Mutations in a nanobody directed at a bacterial ester cyclase

The target was a bacterial ester cyclase: MTLKTIATRWIEEIWRPGDLATFFELHAAQFADRSPSDRPADREAYRQSILDLYAAFPDFFTVIDDLVCDEAAGKAAIRWTATGTHQGAFMGIEPTGRVITFHGIEIIRVVEDRIVERWGEWDGLVIYAQLTSSDALR

The starting nanobody, numbered sequentially like the target, was: ELQLVESGGGLVQAGGSLTVSCAASGRLLSDFHIGWSRQAPGKERELVAVILADGGIEYADTVKGRFTISRDNAKNTLYLQMNSLKPEDTAMYYCAALGVGSYYDVYWGQGTQVTVSG

This is the structural model for those sequences.
């Protein structure tokens, strides 16, 4: 598979509604999440975080806005937009029914057709502001 | 582990002033987006004021000109000075800290009650 194909499958099969059936196919056993987080970096902690996200936003849906590949480094950078309806507790806030929209960038590193590392950045404050009834951070 | 403890709430007459404080321990507030949210009974939680990690300050329109958020880095403490208080400002006031980047949990205090009579 090409690096572009792996990055596209990652967004479409993991970051859209589904059963995560390809999670273990796409992520290497030694996978590490290098994103800033208080969570352990290992593959199982990362998988659980995705399940927790879908528990809060069952319709969570991500689109690719831009994709840049560095074949020599085995890295893809993905600029994305995500939406979801707030239907479970999230960030200490009980379900509001609001639709949230936010943007982010992921970098993934791929070895032998499997993702071994990711770095993700997204603005949690933008999400928090949307989950509260405030326009302070338009 | 970051811990947040609010204090300074109480009963105030309309038109009065009150300052609430949030003492942080375990981590430095300067590493976070830090702010105040409030929640009245039966209403949704509302972001009131925030100091962004880069130092920028934002307020909800409902409190602009009346409320001032500030931080004392030496004391690792966040403040909200509330002037010209109205009965609609009655709420539980919560301190919150949000890390910069993706997948951060929000750290909440337990809240301090502000009640505006009159």
């Amino acid at each position: 598979m090409t690096l572009k194909t792996i990055a596209t499958r990652w967004i479409e099969e993991i970051w859209r509604p589904g059963d995560l059936a390809t999670f273990f196919e796409l992520h290497a056993a030694q996978f590490a999440d290098r994103s800033p987080s208080d969570r352990p970096a290992d593959r199982e902690a990362y998988r659980q975080s995705i399940l927790d996200l879908y528990a809060a936003f069952p319709d969570f849906f991500t689109v690719i806005d831009d994709l840049v590949c560095d074949e020599a480094a085995g890295k893809a950078a993905i600029r994305w937009t995500a939406t979801g309806t707030h239907q479970g507790a999230f960030m200490g806030i009980e379900p509001t029914g609001r639709v949230i929209t936010f943007h982010g960038i992921e970098i993934i590193r791929v070895v032998e057709d499997r993702i071994v590392e990711r770095w993700g950045e997204w603005d949690g404050l933008v999400i928090y502001a949307q989950l509260t009834s405030s326009d302070a951070l338009r | 582990e970051l811990q947040l403890v609010e204090s300074g709430g109480g009963l105030v007459q309309a038109g009065g002033s009150l300052t609430v404080s949030c003492a942080a321990s375990g981590r430095l507030l300067s590493d976070f987006h830090i702010g105040w949210s409030r929640q009245a009974p039966g209403k949704e939680r509302e972001l009131v004021a925030v100091i962004l990690a880069d130092g920028g300050i934002e307020y909800a329109d409902t409190v602009k000109g009346r409320f001032t958020i500030s931080r004392d880095n030496a004391k690792n403490t966040l403040y909200l000075q509330m002037n010209s208080l109205k009965p609609e400002d009655t709420a539980m006031y919560y301190c919150a800290a949000l890390g910069v980047g993706s997948y951060y949990d929000v750290y909440w205090g337990q809240g301090t009650q502000v009640t505006v009579s009159g």

All structures and binding changes described here were predicted by a computational model, not measured.

The first trial made p.Gly101Arg in the binder's CDR3 loop. Given this mutation, the nanobody was expected to bind about as well as its parent, the best design so far. Gly101 had only grazed target Glu121, Trp122 and Gly124, whereas arginine rested against Pro36. Binder Asp105 gained a hydrogen bond to the backbone of target Asp38, but binder Val50 lost contact with target Leu125. Gains and losses may have cancelled, and glycine was kept.

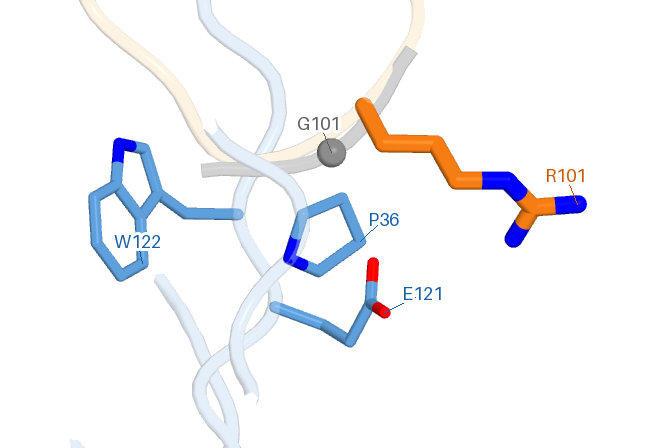
The p.Gly101Arg site, with the old side chain gray, the new one orange, and target Pro36, Glu121 and Trp122 blue. Each close-up shows one of several predicted models, with close polar atoms joined by dashes; the discussion ignores those that don't recur across predictions.

Next came p.Ser102Leu, also in CDR3. By the model's reckoning, this variant was a weaker binder than the parent. Serine had hydrogen-bonded to the backbone of target Gly120 and lain against Trp122. The variant could not be placed reliably, but leucine is bulkier and lacks a hydroxyl, which may suit it poorly to a site so near the target's backbone. Serine stayed.

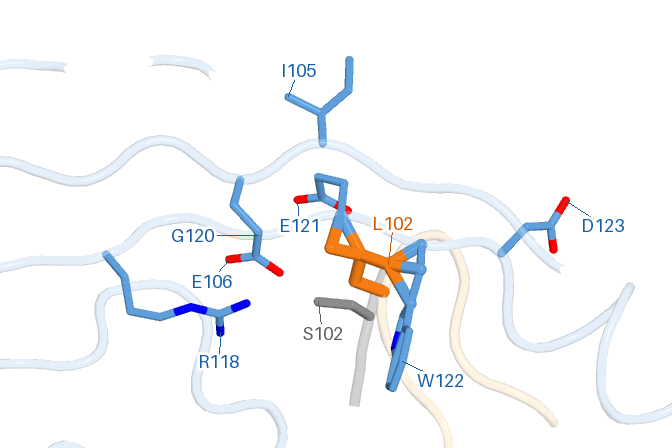
The p.Ser102Leu site, with target residues including Gly120, Glu121 and Trp122.

The third trial paired p.Val50Ile in CDR2 with p.Tyr104Arg in CDR3. With both introduced, predicted affinity rose sharply. Val50 had touched target Leu125, while isoleucine met Leu137 instead. Tyr104 had merely brushed target Met91, but arginine lay against Ser49, Leu53, Phe90 and Trp122 and hydrogen-bonded to the Ser49 backbone, despite the like charge of nearby target Arg39. Arginine's long stem and polar tip plausibly suited this mixed surface.

Elsewhere, binder Leu98 shifted from target Gly124 to Tyr128, binder Gly101 formed a backbone hydrogen bond with Gly124, and binder Ser102 traded its bond to target Gly120 for one to Ser37. The salt bridge from binder Arg27 to target Asp38 disappeared. Both mutations were carried forward, though neither could be credited alone.

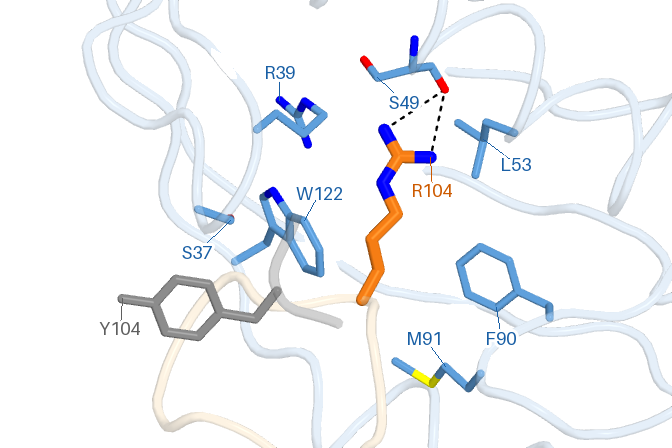
The p.Tyr104Arg site, with target residues including Arg39, Ser49, Leu53, Phe90 and Trp122.

The following trial combined p.Tyr103Ile and p.Arg104Gly in CDR3. Bearing these mutations, the binder was predicted to bind much less strongly, and no dependable complex emerged. In the parent, Tyr103 had leaned on target Ser37. Glycine could supply none of the side-chain contacts of Arg104, a likely cost, although the two effects were not separated. Neither mutation was kept.

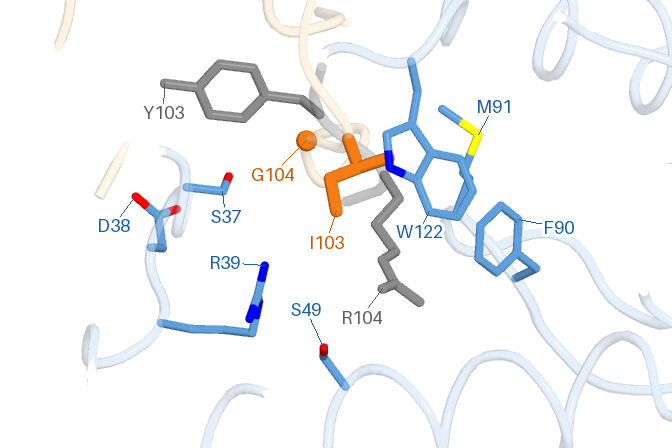
The p.Tyr103Ile and p.Arg104Gly sites, with target residues including Ser37, Ser49 and Trp122.

Given p.Arg104Lys, the binder was expected to bind worse than the parent. Lysine preserved the charge but only skimmed target Ser37, Met91 and Trp122, without arginine's packing or its hydrogen bond to Ser49. Positive charge alone was apparently insufficient, and arginine remained.

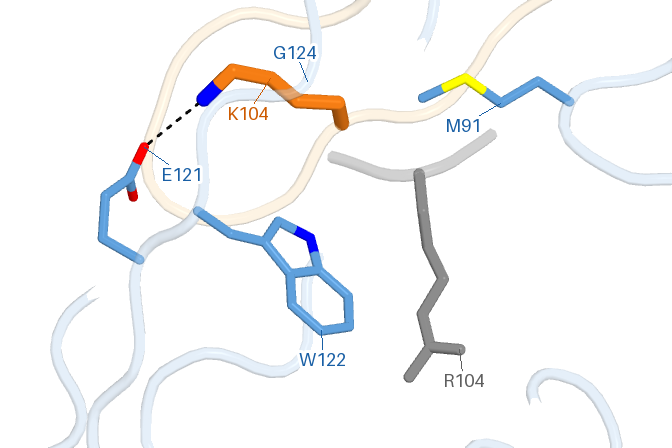
The p.Arg104Lys site, with the old binder overlaid on the new pose beside target Met91, Glu121, Trp122 and Gly124.

Further along CDR3 came p.Val106Leu. The model judged this variant a far weaker binder than the parent. Valine had contacted both Met91 and Tyr128 of the target, whereas leucine held only Met91. Binder Leu98 also lost Tyr128, and binder Gly101 lost its backbone bond to target Gly124. A few contacts formed elsewhere, but the longer side chain seemed to unsettle the loop's fit. Valine was retained.

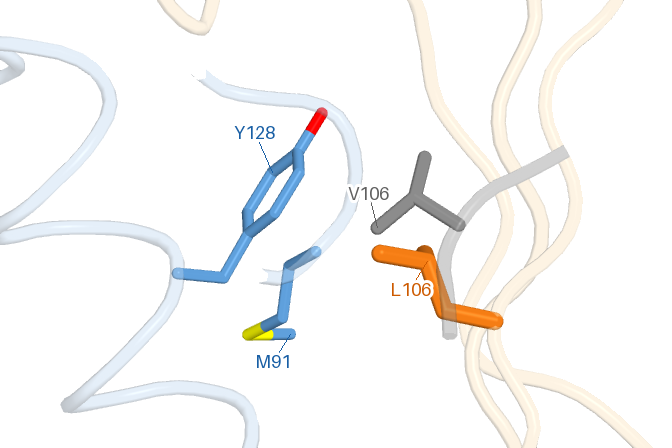
The p.Val106Leu site, with target Met91 and Tyr128.

With p.Tyr103Val introduced, the computed affinity rose. Tyrosine had rested on target Ser37, while valine made only glancing contact with Ser37, Met91, Trp122 and Gly124. These contacts did not explain the gain, though a smaller, branched residue may have favored the loop's bound shape. This variant became the parent.

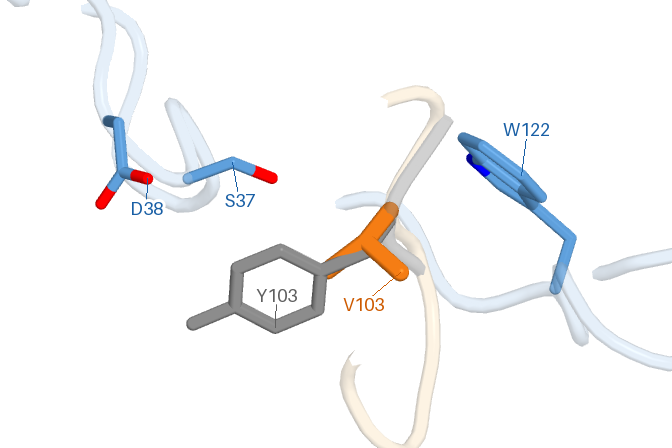
The p.Tyr103Val site, with target Ser37, Asp38 and Trp122.

Bearing p.Arg104Asn, the binder was predicted to hold the target much less strongly. Asparagine scarcely reached target Phe90, Met91 and Trp122, and the bond to Ser49 was gone. Binder Tyr107 gained a hydrogen bond to target Asp38, while binder Leu47 and Ser102 lost contacts. The short amide probably could not span the surface that arginine covered, and the parent stood.

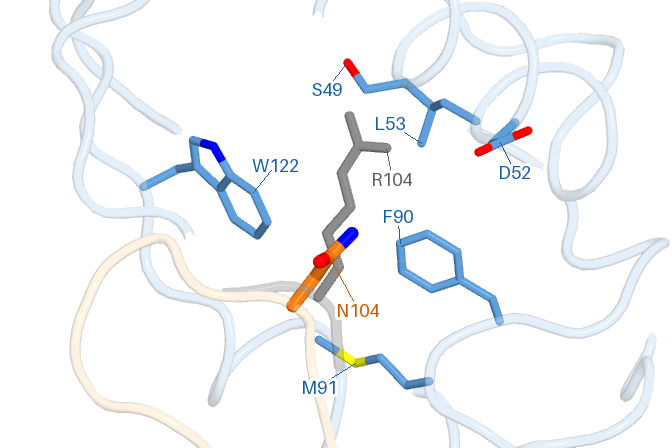
The p.Arg104Asn site, with target residues including Ser49, Phe90, Met91 and Trp122.

The next trial made p.Leu98Phe near the start of CDR3. Given this mutation, the binder was expected to bind far worse. Leucine had nestled against target Leu125 and Tyr128. The variant yielded no trustworthy pose, so crowding by the rigid aromatic ring was only a possible explanation. Leucine stayed.

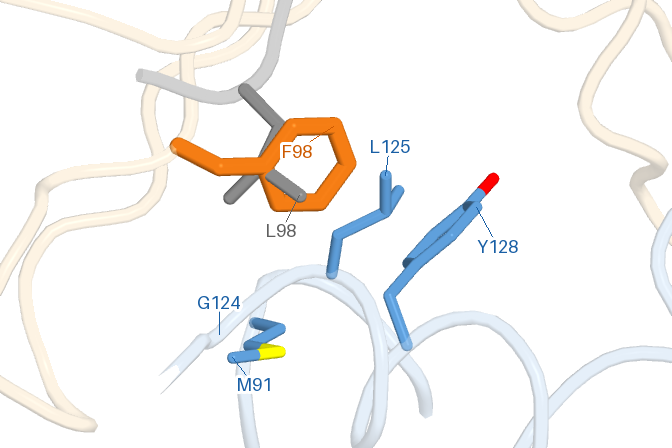
The p.Leu98Phe site, with target Met91, Gly124, Leu125 and Tyr128.

Then came p.Asp105Lys in CDR3. By the model's reckoning, this variant was a stronger binder than the parent. Aspartate had made no lasting contact, and lysine only just reached target Asp38. Replacing a negative charge with a positive one near that acidic residue may have helped, since charges interact without close packing. Lysine was carried forward.

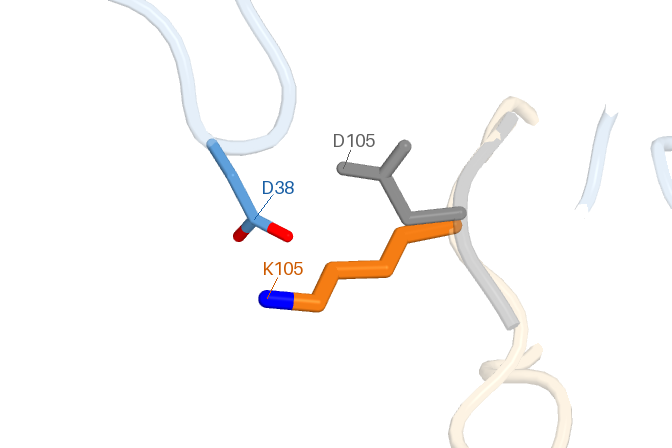
The p.Asp105Lys site, with target Asp38.

Another trial joined p.Glu58Asp in CDR2 with p.Leu98Phe. With these introduced, predicted affinity fell steeply, and the binder's placement was uncertain. In the parent, Glu58 had lain against target Leu137, and Leu98 against target Leu125 and Tyr128. Phenylalanine had already been costly alone and could account for the result, leaving the effect of aspartate unknown. Both were discarded.

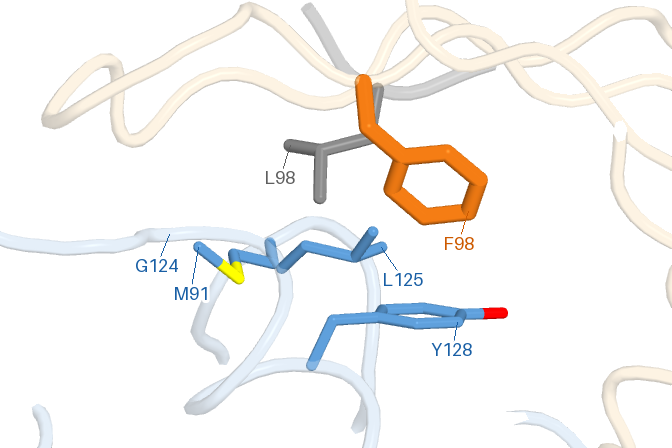
The p.Leu98Phe site in the double mutant, with target Met91, Gly124, Leu125 and Tyr128.

Bearing p.Ile50Thr in CDR2, the binder bound much less strongly in the model. Threonine still touched target Leu137, as isoleucine had. Binder Arg104 lost contact with target Leu53, although binder Leu47 and Ser102 gained contacts with target Tyr128 and Glu121, respectively. A smaller, more polar side chain was presumably a poorer partner for leucine, even with the contact preserved. Isoleucine was kept.

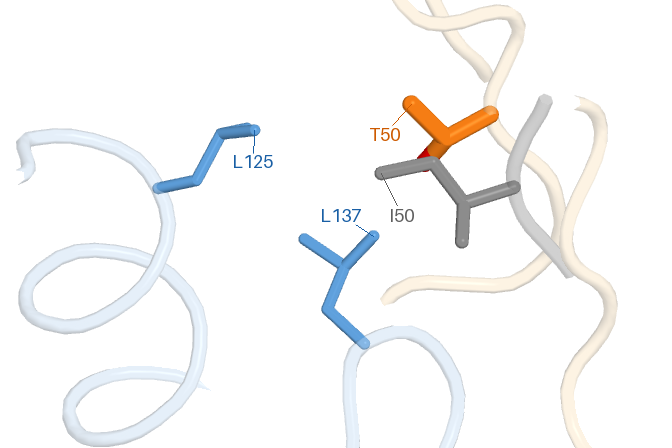
The p.Ile50Thr site, with target Leu125 and Leu137.

Given p.Val103Tyr, the binder was expected to bind worse than the parent. Tyrosine pressed against target Ser37 and Asp38, where valine had touched the target only lightly. The result agreed with the earlier exchange in the opposite direction and showed that more contact need not improve a prediction. Valine remained.

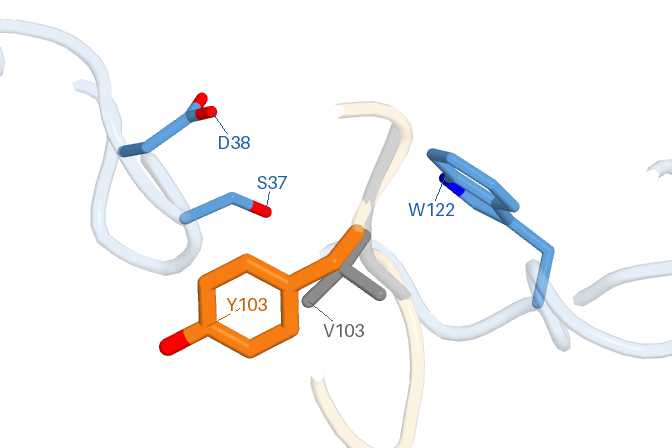
The p.Val103Tyr site, with target Ser37, Asp38 and Trp122.

The next mutation was p.Arg104Phe. The model rated this variant a weaker binder than the parent. Phenylalanine kept the contacts with target Leu53, Phe90 and Trp122 and added Ile127, but lost both the packing and the hydrogen bond at Ser49. Hydrophobic contact apparently replaced only part of what arginine offered, even with new contacts from binder Leu47 and Ser102. Arginine was retained.

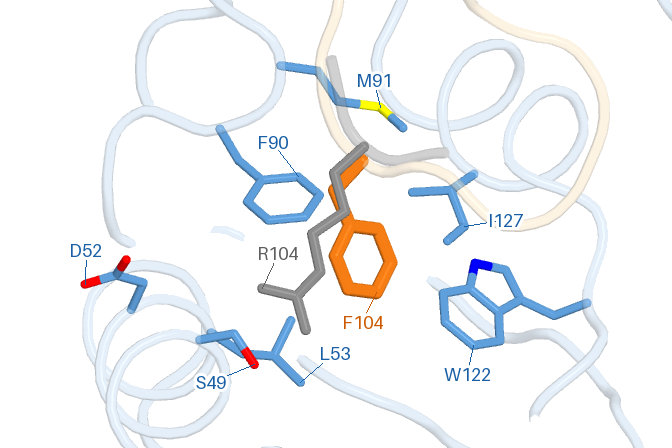
The p.Arg104Phe site, with target residues including Ser49, Leu53, Phe90, Trp122 and Ile127.

With p.Glu58Ser introduced in CDR2, predicted affinity held roughly steady. Glutamate had rested on target Leu137, whereas serine just brushed Ala136. The glutamate contact therefore seemed to contribute little, and the parent was unchanged.

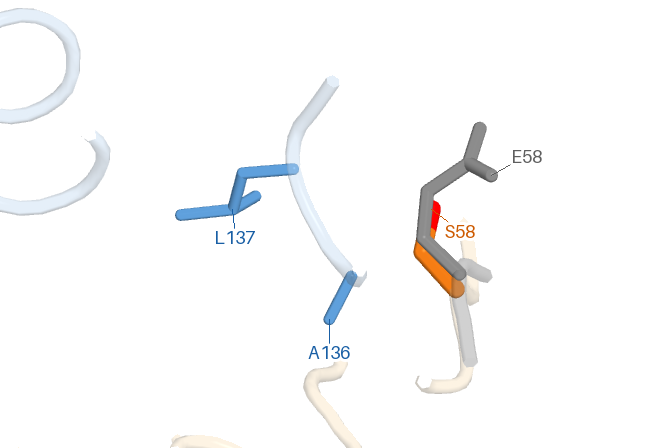
The p.Glu58Ser site, with target Ala136 and Leu137.

The best design overall carried p.Val50Ile, p.Tyr103Val, p.Tyr104Arg and p.Asp105Lys. It had a confidently modelled interface and was predicted to bind far better than the starting nanobody.

Its sequence was: ELQLVESGGGLVQAGGSLTVSCAASGRLLSDFHIGWSRQAPGKERELVAIILADGGIEYADTVKGRFTISRDNAKNTLYLQMNSLKPEDTAMYYCAALGVGSVRKVYWGQGTQVTVSG

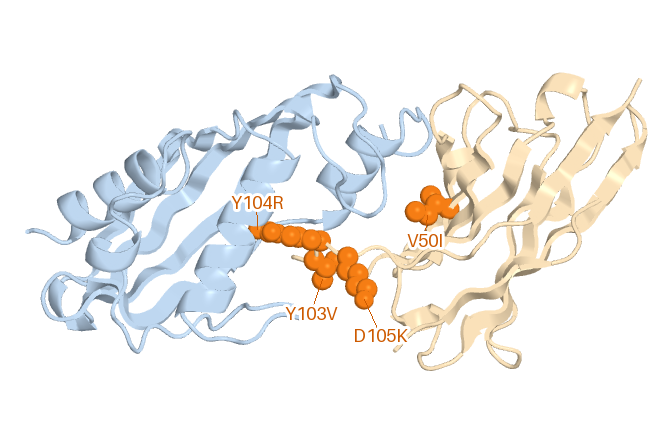
The final complex, with the target pale blue, the binder pale orange and the side chains that differ from the start as orange spheres.

Taken together, the predictions favored well-fitted aliphatic side chains against the target's hydrophobic residues: binder Ile50 on Leu137, Leu98 on Leu125 and Tyr128, and Val106 on Met91 and Tyr128. At binder position 104 they favored arginine, which both covered target Leu53, Phe90 and Trp122 and reached the Ser49 backbone. Binder Gly101 and Ser102 bonded to the target backbone at Gly124 and Trp122. Compact valine was preferred to tyrosine at 103, and lysine to aspartate at 105, near target Asp38. Binder His33, Glu44, Leu47, Asp61 and Trp108 also made contacts, including a salt bridge from Glu44 to target Arg98, but were never varied.

The model tolerated serine at binder position 58 and arginine at 101. It disfavored polar threonine at 50, the larger side chains tried at 98, 102 and 106, and lysine, asparagine or phenylalanine in place of Arg104.